# A minibinder on the strands of an SRPBCC family protein

A tyrosine, offering both an aromatic face and a hydrogen-bonding hydroxyl, marks one edge of the binding site on this SRPBCC family protein from Bacteroidota. Beside it, largely nonpolar strands stretch toward a loop and a charged helix. All structures and binding outcomes described here are computational predictions, untested by experiment.

Target sequence: MHYIQQIEGTLQQIFPLLCPNREKDWLDGWSYDMIYSKSGFAEANCVFSTSIHGRETTFWMVSRYEPDQGIIEFVRLTPKEMVVKISIRVHQENKGITPVEVTYIYTALAEEQEKYLKQQLAEDFRKSMEWWEKAMNYYLRTGEMLGR

Starting 94-residue minibinder: HEEEEEERRERIEVLREILEPLFRILEEIQEELERVRREGEGEENEEEIRRVKKAIKIVEAIIEIIIEVLADLGVIELVEEVRRRLEEFKKRNN

A model of the two together, with the target as the first chain:
């Protein structure tokens, strides 16, 4: 799954917002538990988890962290469901707009998840990317979280 | 049949690509544990050691999950190689 977001901001404004500590500032409903980070921020080799009530815990590892190039990658794993390789690149600003390239590569860990991958994933991914884009742009413009 | 076999090979390749960064993460966290053990003192240090050890165990468990998926996909030689690598890590560092 691949999506290019158009974000109204600079690399220096955008890249920090991809950190779990900062996502709570602009992404409604985001919460996480840091398991390991040398600095307390998203960086190479940090490990954290997210939970949705009544669901398996999802584990995240920062597998690539190159802030000068605008690159961050994660491995996201939900036991018995899915592993996802997440790649994000914040490109060069052009006329106040920065392309943020997002790629998710999904591997099902169970057969029932393969049906979801073929039938619903593309739509769910696109909706998530559109919401992220809208929410981050709202935050960069106003300093406020886009609620609901 | 052909579609299913191609999908299987793609899953195997993605899982191979994921494993290398996970081992790199495991080694980095182990190096941090060794540094904390050398440089720290007291209860703050002990809590940090526990936290870093927890992170190591979580990454090890995630690697084990991926190994199990590879075994289910029938990639026996890769599975044996990755299991050996994980066991060597555990023996060398714990």
């Amino acid at each position: 799954m691949h999506y290019i977001q158009q974000i109204e901001g600079t690399l220096q404004q955008i890249f920090p917002l991809l950190c779990p500590n900062r996502e709570k500032d602009w992404l409604d409903g985001w919460s996480y538990d840091m398991i390991y980070s040398k600095s307390g921020f998203a960086e190479a080799n940090c490990v954290f988890s997210t939970s949705i009530h009544g669901r398996e815990t999802t584990f995240w590892m920062v597998s690539r962290y190159e802030p000068d190039q605008g690159i961050i990658e994660f491995v996201r794993l939900t036991p018995k469901e899915m592993v996802v390789k997440i790649s994000i690149r914040v490109h060069q600003e052009n006329k106040g707009i920065t392309p943020v390239e997002v790629t998710y590569i999904y591997t099902a860990l169970a057969e029932e998840q393969e049906k979801y991958l073929k039938q619903q994933l593309a739509e769910d991914f696109r909706k998530s990317m559109e919401w992220w884009e809208k929410a981050m742009n709202y935050y960069l413009r106003t300093g406020e979280m886009l609620g609901r | 049949h052909e579609e299913e076999e191609e999908e299987r090979r793609e899953r195997i390749e993605v899982l191979r690509e994921i494993l290398e960064p996970l081992f790199r993460i495991l080694e980095e966290i182990q190096e941090e544990l060794e540094r904390v053990r050398r440089e720290g003192e007291g209860e703050e240090n002990e809590e940090e050691i526990r936290r870093v050890k927890k992170a190591i165990k979580i990454v090890e468990a995630i690697i084990e999950i991926i190994i199990e998926v590879l075994a289910d996909l029938g990639v026996i030689e890769l599975v044996e190689e990755v299991r050996r690598r994980l066991e060597e890590f555990k023996k060398r560092n714990n």

The binder lays its first two helices across the strands. Every mutation is made in the binder, and each trial is compared with the template, the best design so far.

## The first helix and the strands

Arg11Asn/Ile25His is predicted to weaken binding greatly. In the template, Arg11 rests on target Thr107 and forms a salt bridge with Glu114, while Ile25 lies against target Asn45 and Ser63. The variant cannot be placed reliably. Losing the long cation or making the nonpolar contact polar could each be responsible.

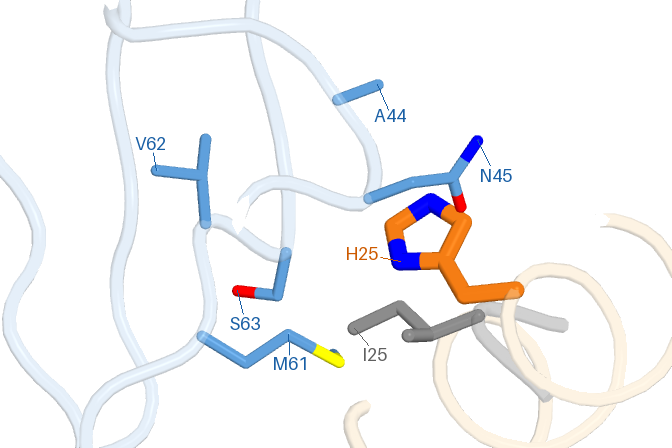
Ile25His near target Asn45, Met61 and Ser63, with the old side chain in gray, the new one in orange and target residues in blue. Throughout, dashed lines are the polar contacts of just the one model drawn; the discussion ignores those that don't recur across predictions.

With Leu15Asp/Glu17Asn, predicted affinity falls. Leu15 covers target Thr107 and Glu17 pairs with target Lys85, but the variant's placement is uncertain. Burying a carboxylate and removing an ion pair are both plausible costs.

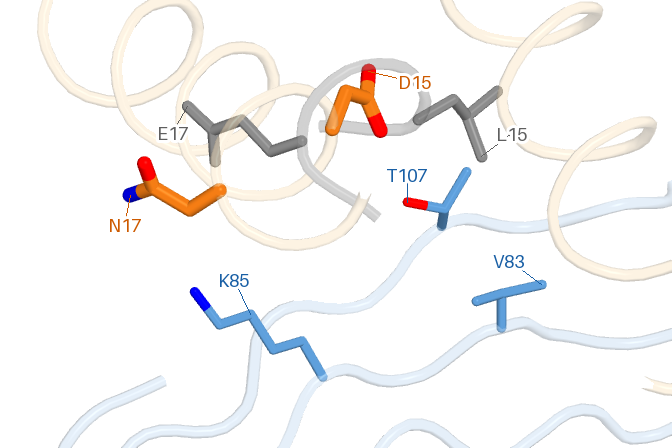
Leu15Asp/Glu17Asn beside target Val83, Lys85 and Thr107.

## The end of the second helix

His1Ser/Val69Arg brings a large predicted gain. Position 1 makes no lasting target contact with either residue. Val69 only grazes target Leu109, whereas Arg69 lies along it, hydrogen-bonds to the backbone of target Ala108 and forms salt bridges with Glu111 and Glu114. Binder Val14, Lys54 and Ile65 also gain contacts. The arginine probably explains the gain, since its stem suits the leucine and its tip suits the acids. Both mutations enter the template.

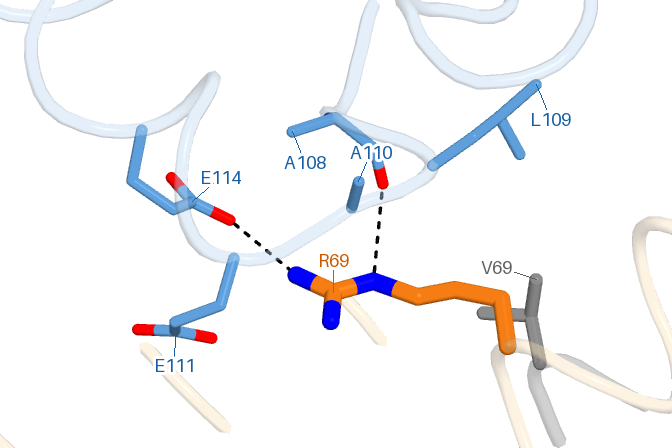
Val69Arg among target Ala108, Leu109, Glu111 and Glu114.

Under Val14Ala/Arg69His, the modelled interface deteriorates sharply. Val14 sits on target Ile105, Tyr106 and Thr107, a surface that alanine scarcely reaches. His69 keeps the backbone hydrogen bond and the Leu109 contact but, being shorter and mostly neutral, forms neither salt bridge. Either loss may matter.

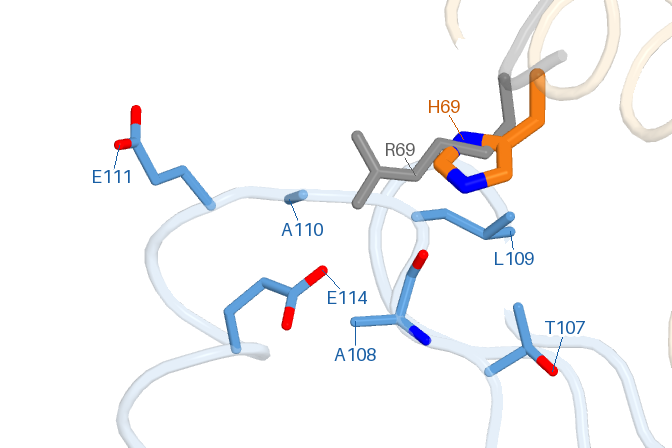
Arg69His beside target Ala108, Leu109, Glu111 and Glu114.

## The tyrosine edge and the flanking contacts

Glu32Ala/Arg51Thr is expected to reduce affinity substantially. Glu32 forms a salt bridge with target Lys38, while Ala32 merely brushes target Tyr36. Position 51 is marginal before and after. The binder shifts, and its Ile18 and Leu22 lose contact with target Val83 and Val75, suggesting that this edge helps position the whole first helix.

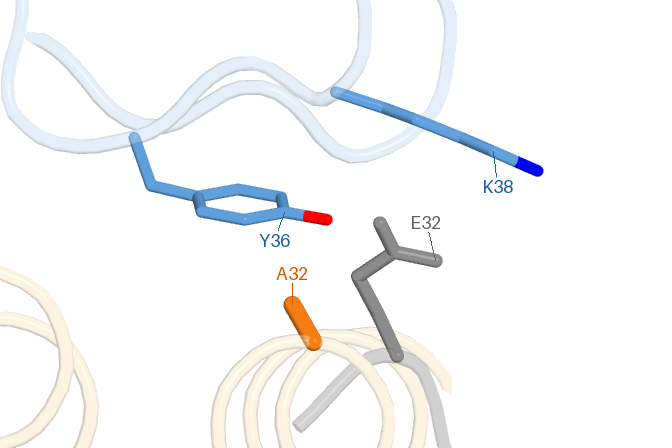
Glu32Ala near target Tyr36 and Lys38.

A large predicted loss follows Leu15Arg/Arg51Asn. The template's Arg51 only skims target Ile35 and Tyr36, whereas Leu15 sits directly on target Thr107. The variant has no dependable binding position. As with aspartate earlier, a charge at position 15 may suit this surface poorly, though neither trial isolates it.

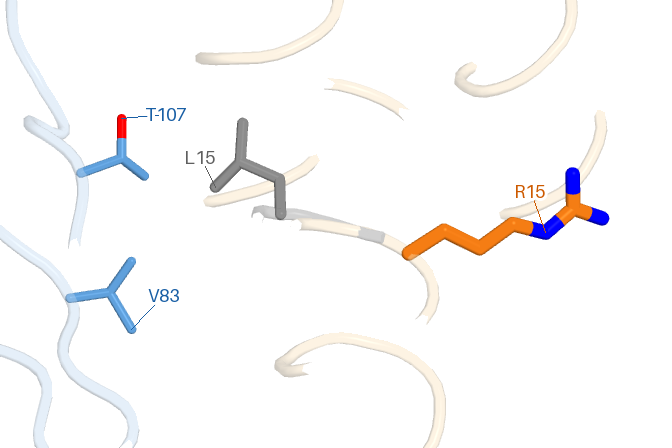
Leu15Arg near target Val83 and Thr107, with the variant laid onto the earlier design's pose.

For Glu28Arg/Arg69Met, predicted affinity falls steeply. Arg28 lies against target Asn45, as the glutamate does. Met69 gives up arginine's hydrogen bond and salt bridges and moves to target Leu77, Pro79 and Lys80. The binder shifts and loses several nonpolar contacts along its first helix, despite a new ion pair between its Glu3 and target Lys118. A long side chain alone appears insufficient at position 69.

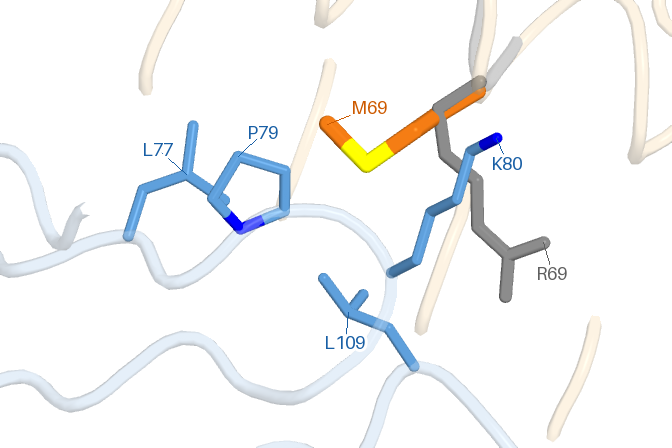
Arg69Met near target Leu77, Pro79, Lys80 and Leu109, with the old binder laid onto the new pose.

Glu32Arg/Glu48Leu is predicted to weaken binding markedly. Arg32 rests on target Tyr36 but abandons the salt bridge to target Lys38, whose charge it now shares. Position 48 loses only a faint touch on Tyr36, so the charge reversal is the likelier cause.

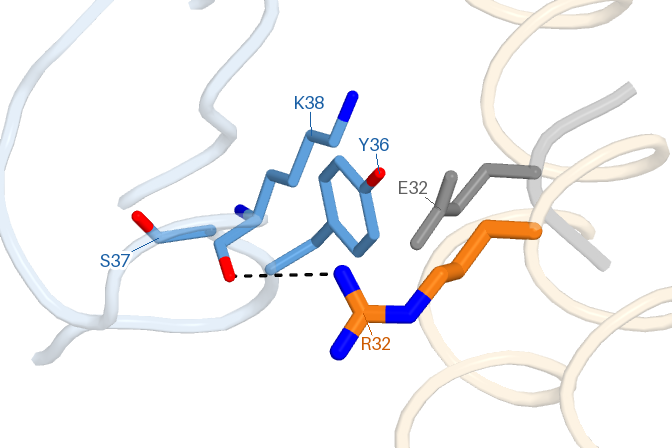
Glu32Arg beside target Tyr36, Ser37 and Lys38.

With Glu28Asn/Val52Leu, the modelled interface improves. Glu28 simply lies against target Asn45, while Asn28 adds a hydrogen bond, as neighbouring amides readily do. Leu52 keeps valine's contact with target Tyr36 and may cover the ring more fully. Their contributions cannot be separated, and both are carried into the template.

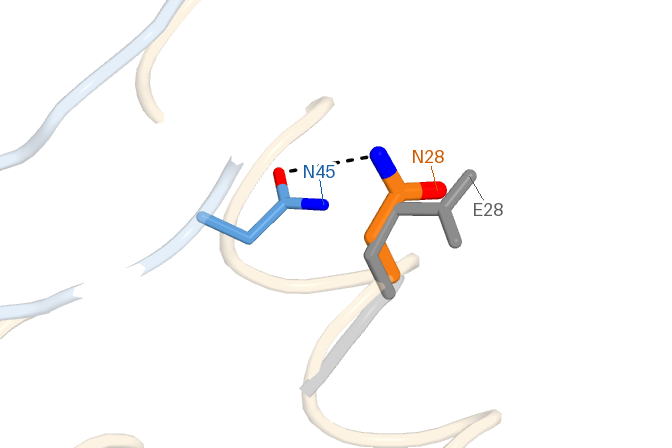
Glu28Asn beside target Asn45.

## The periphery

Glu2Leu/Lys90Glu leaves predicted affinity essentially unchanged. Neither position, one at the start of the first helix and one in the third, engages the target before or after. The template is retained.

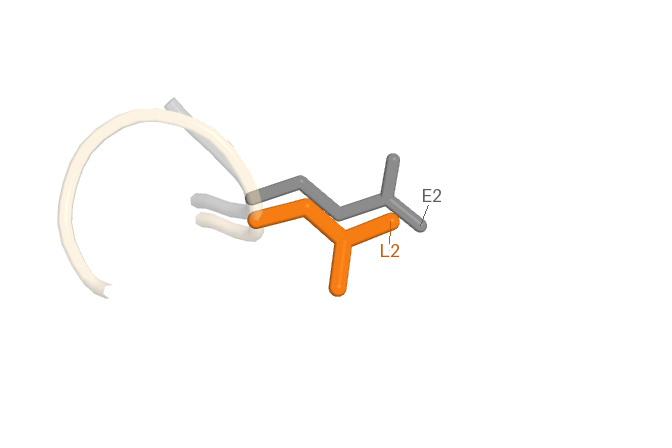
Glu2Leu, with no target residue close enough to be drawn.

Glu3Leu/Glu32Asp is expected to reduce affinity. Position 3 stays clear of the target. Asp32 preserves the salt bridge with target Lys38 and adds a hydrogen bond to Tyr36, yet contacts rearrange elsewhere: binder Val14 leaves target Tyr106 and Thr107, and binder Leu22 trades target Val75 for Met61. The shorter acid may satisfy its partners at the expense of the helix's fit.

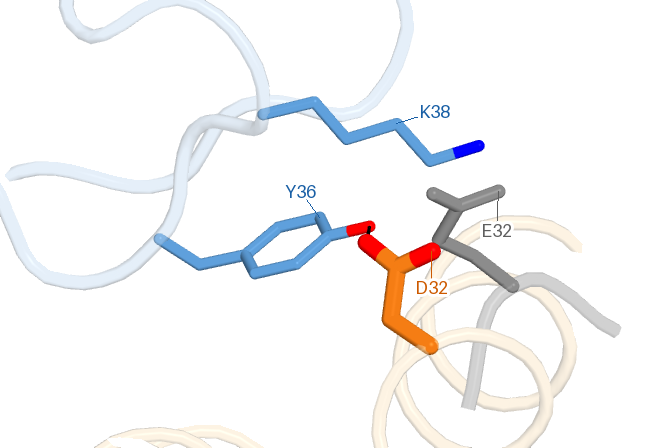
Glu32Asp between target Tyr36 and Lys38.

The modelled interface holds steady under Glu3Leu/Arg51Gln. Gln51 settles against target Tyr36, which arginine only skims, without evident benefit, so the template stands. Leu3 again makes no lasting contact, and its apparent tolerance points to Asp32 as the cause of the preceding loss.

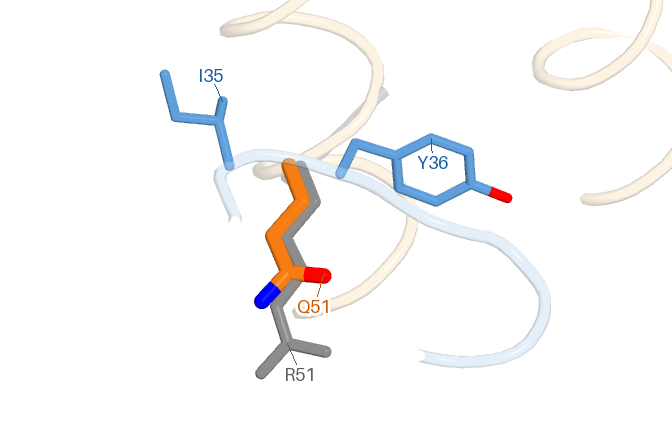
Arg51Gln near target Ile35 and Tyr36.

## The rim and the central strands

Arg24Tyr/Ile66Ala gives a large predicted loss. In this template, Arg24 has only a glancing contact with target Ser63, as does Ile66 with target Leu77, and the variant cannot be positioned with confidence. Such light contacts do not explain the result, although removing isoleucine might loosen the binder's own core.

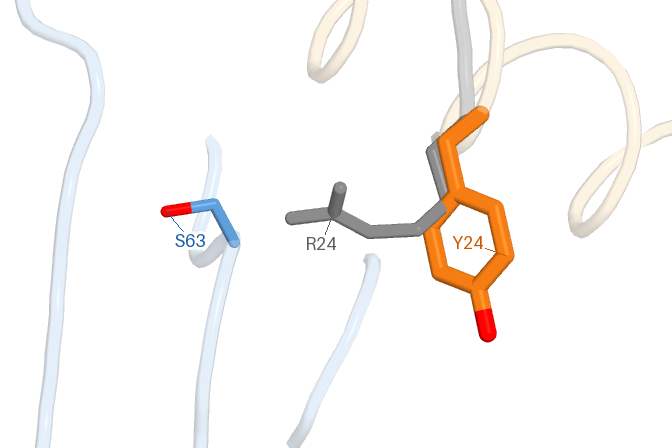
Arg24Tyr near target Ser63, with the variant laid onto the earlier design's pose.

Predicted affinity drops sharply with Glu7Asp/Arg69His. The salt bridge from Glu7 to target Lys118 fades to a slight touch. His69 again keeps its hold on target Ala108 and Leu109 but loses Glu111 and Glu114. The recurrence suggests that the backbone hydrogen bond cannot stand in for arginine's charge.

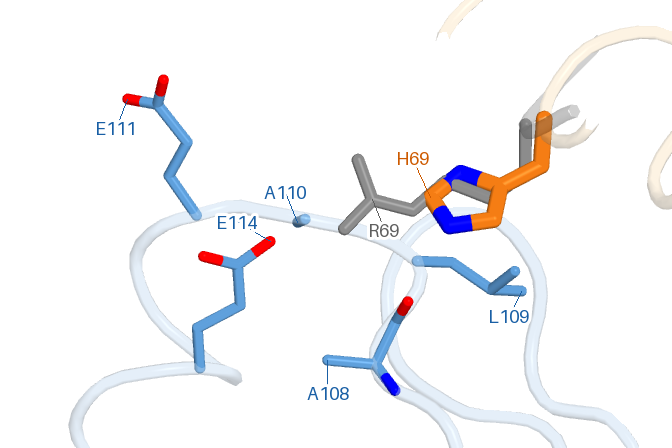
Arg69His next to target Ala108, Leu109, Ala110, Glu111 and Glu114.

Arg51Met/Val59Arg is expected to reduce affinity severely. Arg51 is peripheral, and Val59 lies just within reach of target Val47 and Met61. No reliable placement emerges for the variant. A bulky cation probably fits poorly over these nonpolar residues, though Met51 may contribute.

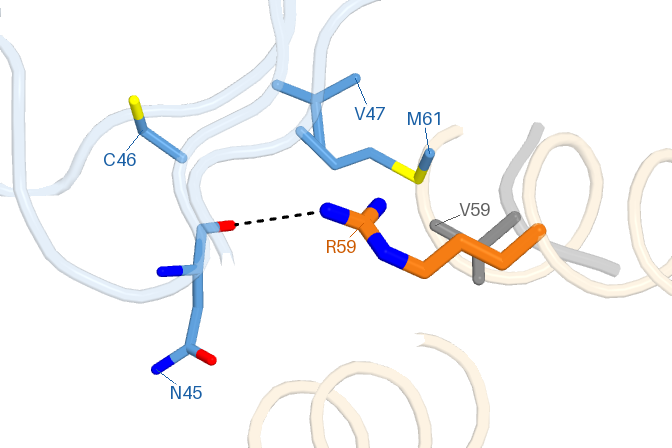
Val59Arg near target Asn45, Cys46, Val47 and Met61.

With Val14Met/Arg24Asn, the modelled interface deteriorates. Met14 retains target Ile105 and Thr107 but loses Tyr106, while Asn24 gives up a faint contact with target Ser63. Compact, branched valine may fit this strand better than flexible methionine.

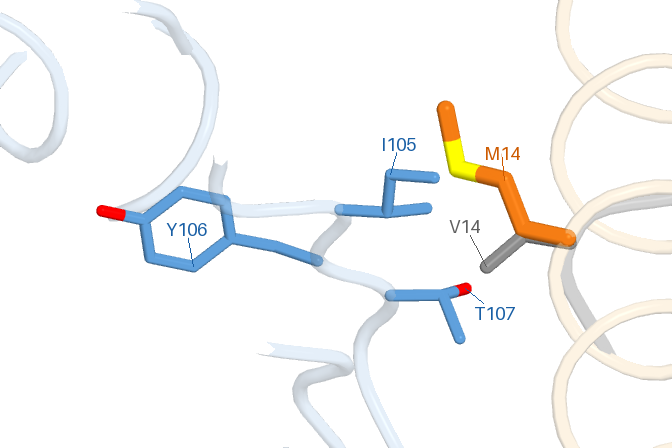
Val14Met over target Ile105, Tyr106 and Thr107.

Glu7Asp/Arg24Glu makes no appreciable difference to predicted binding, and the template is kept. Asp7 maintains the salt bridge with target Lys118 this time, Glu24 stays off the target, and binder Arg11 gains an ion pair with target Glu111. Both Glu7 and Arg24 thus seem replaceable, which points toward His69 and Met14 in the earlier losses.

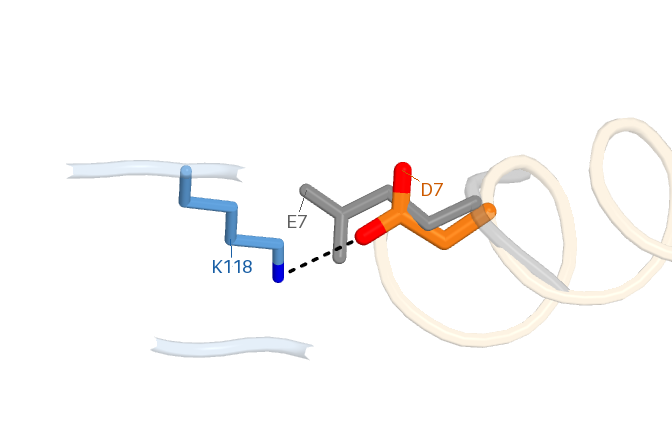
Glu7Asp beside target Lys118.

## The complete interface

The best design carries His1Ser/Glu28Asn/Val52Leu/Val69Arg. Its interface is modelled with confidence, and its predicted affinity is far above that of the starting design.

Final sequence: SEEEEEERRERIEVLREILEPLFRILENIQEELERVRREGEGEENEEEIRRLKKAIKIVEAIIEIIIERLADLGVIELVEEVRRRLEEFKKRNN

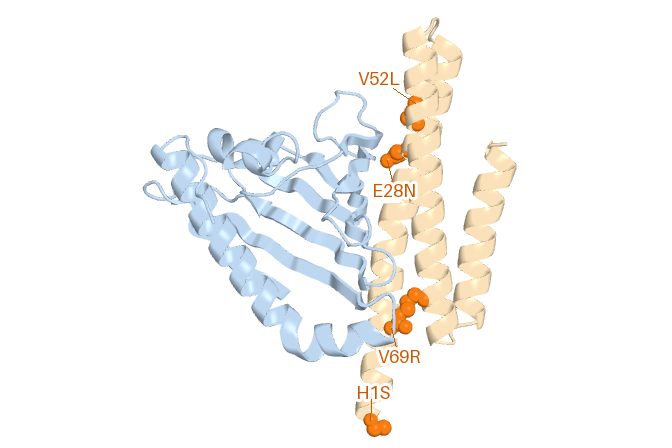
The final complex, with the target in pale blue, the binder in pale orange and side chains that differ from the start as orange spheres.

The predictions favor a nonpolar centre held by specific polar contacts at its edges. On the first helix, binder Val14 and Leu15 cover the target's Ile105–Thr107 strand, Ile18, Pro21 and Leu22 meet target Val75, and Ile25 reaches target Met61. On the second, binder Ile58, Ile62 and Ile65 span target Ile35, Phe59, Leu77 and Pro79, while Leu52 and Ala55 face target Tyr36. Many of these binder positions are never varied, so their roles rest on the modelled contacts alone.

At the edges, the best-supported preference is arginine at binder position 69, which engages the target's Ala108 backbone, Leu109, Glu111 and Glu114 together. The predictions also favor glutamate at 32 for target Lys38, and asparagine at 28 for target Asn45 in combination with leucine at 52. Binder Arg11 and an acid at 7 complement target Glu114 and Lys118.

They disfavor charged residues at binder positions 15 and 59, histidine at 25, alanine or methionine at 14, and every replacement tried for Glu32 or Arg69. Because the mutations come in pairs, each of these preferences remains an inference.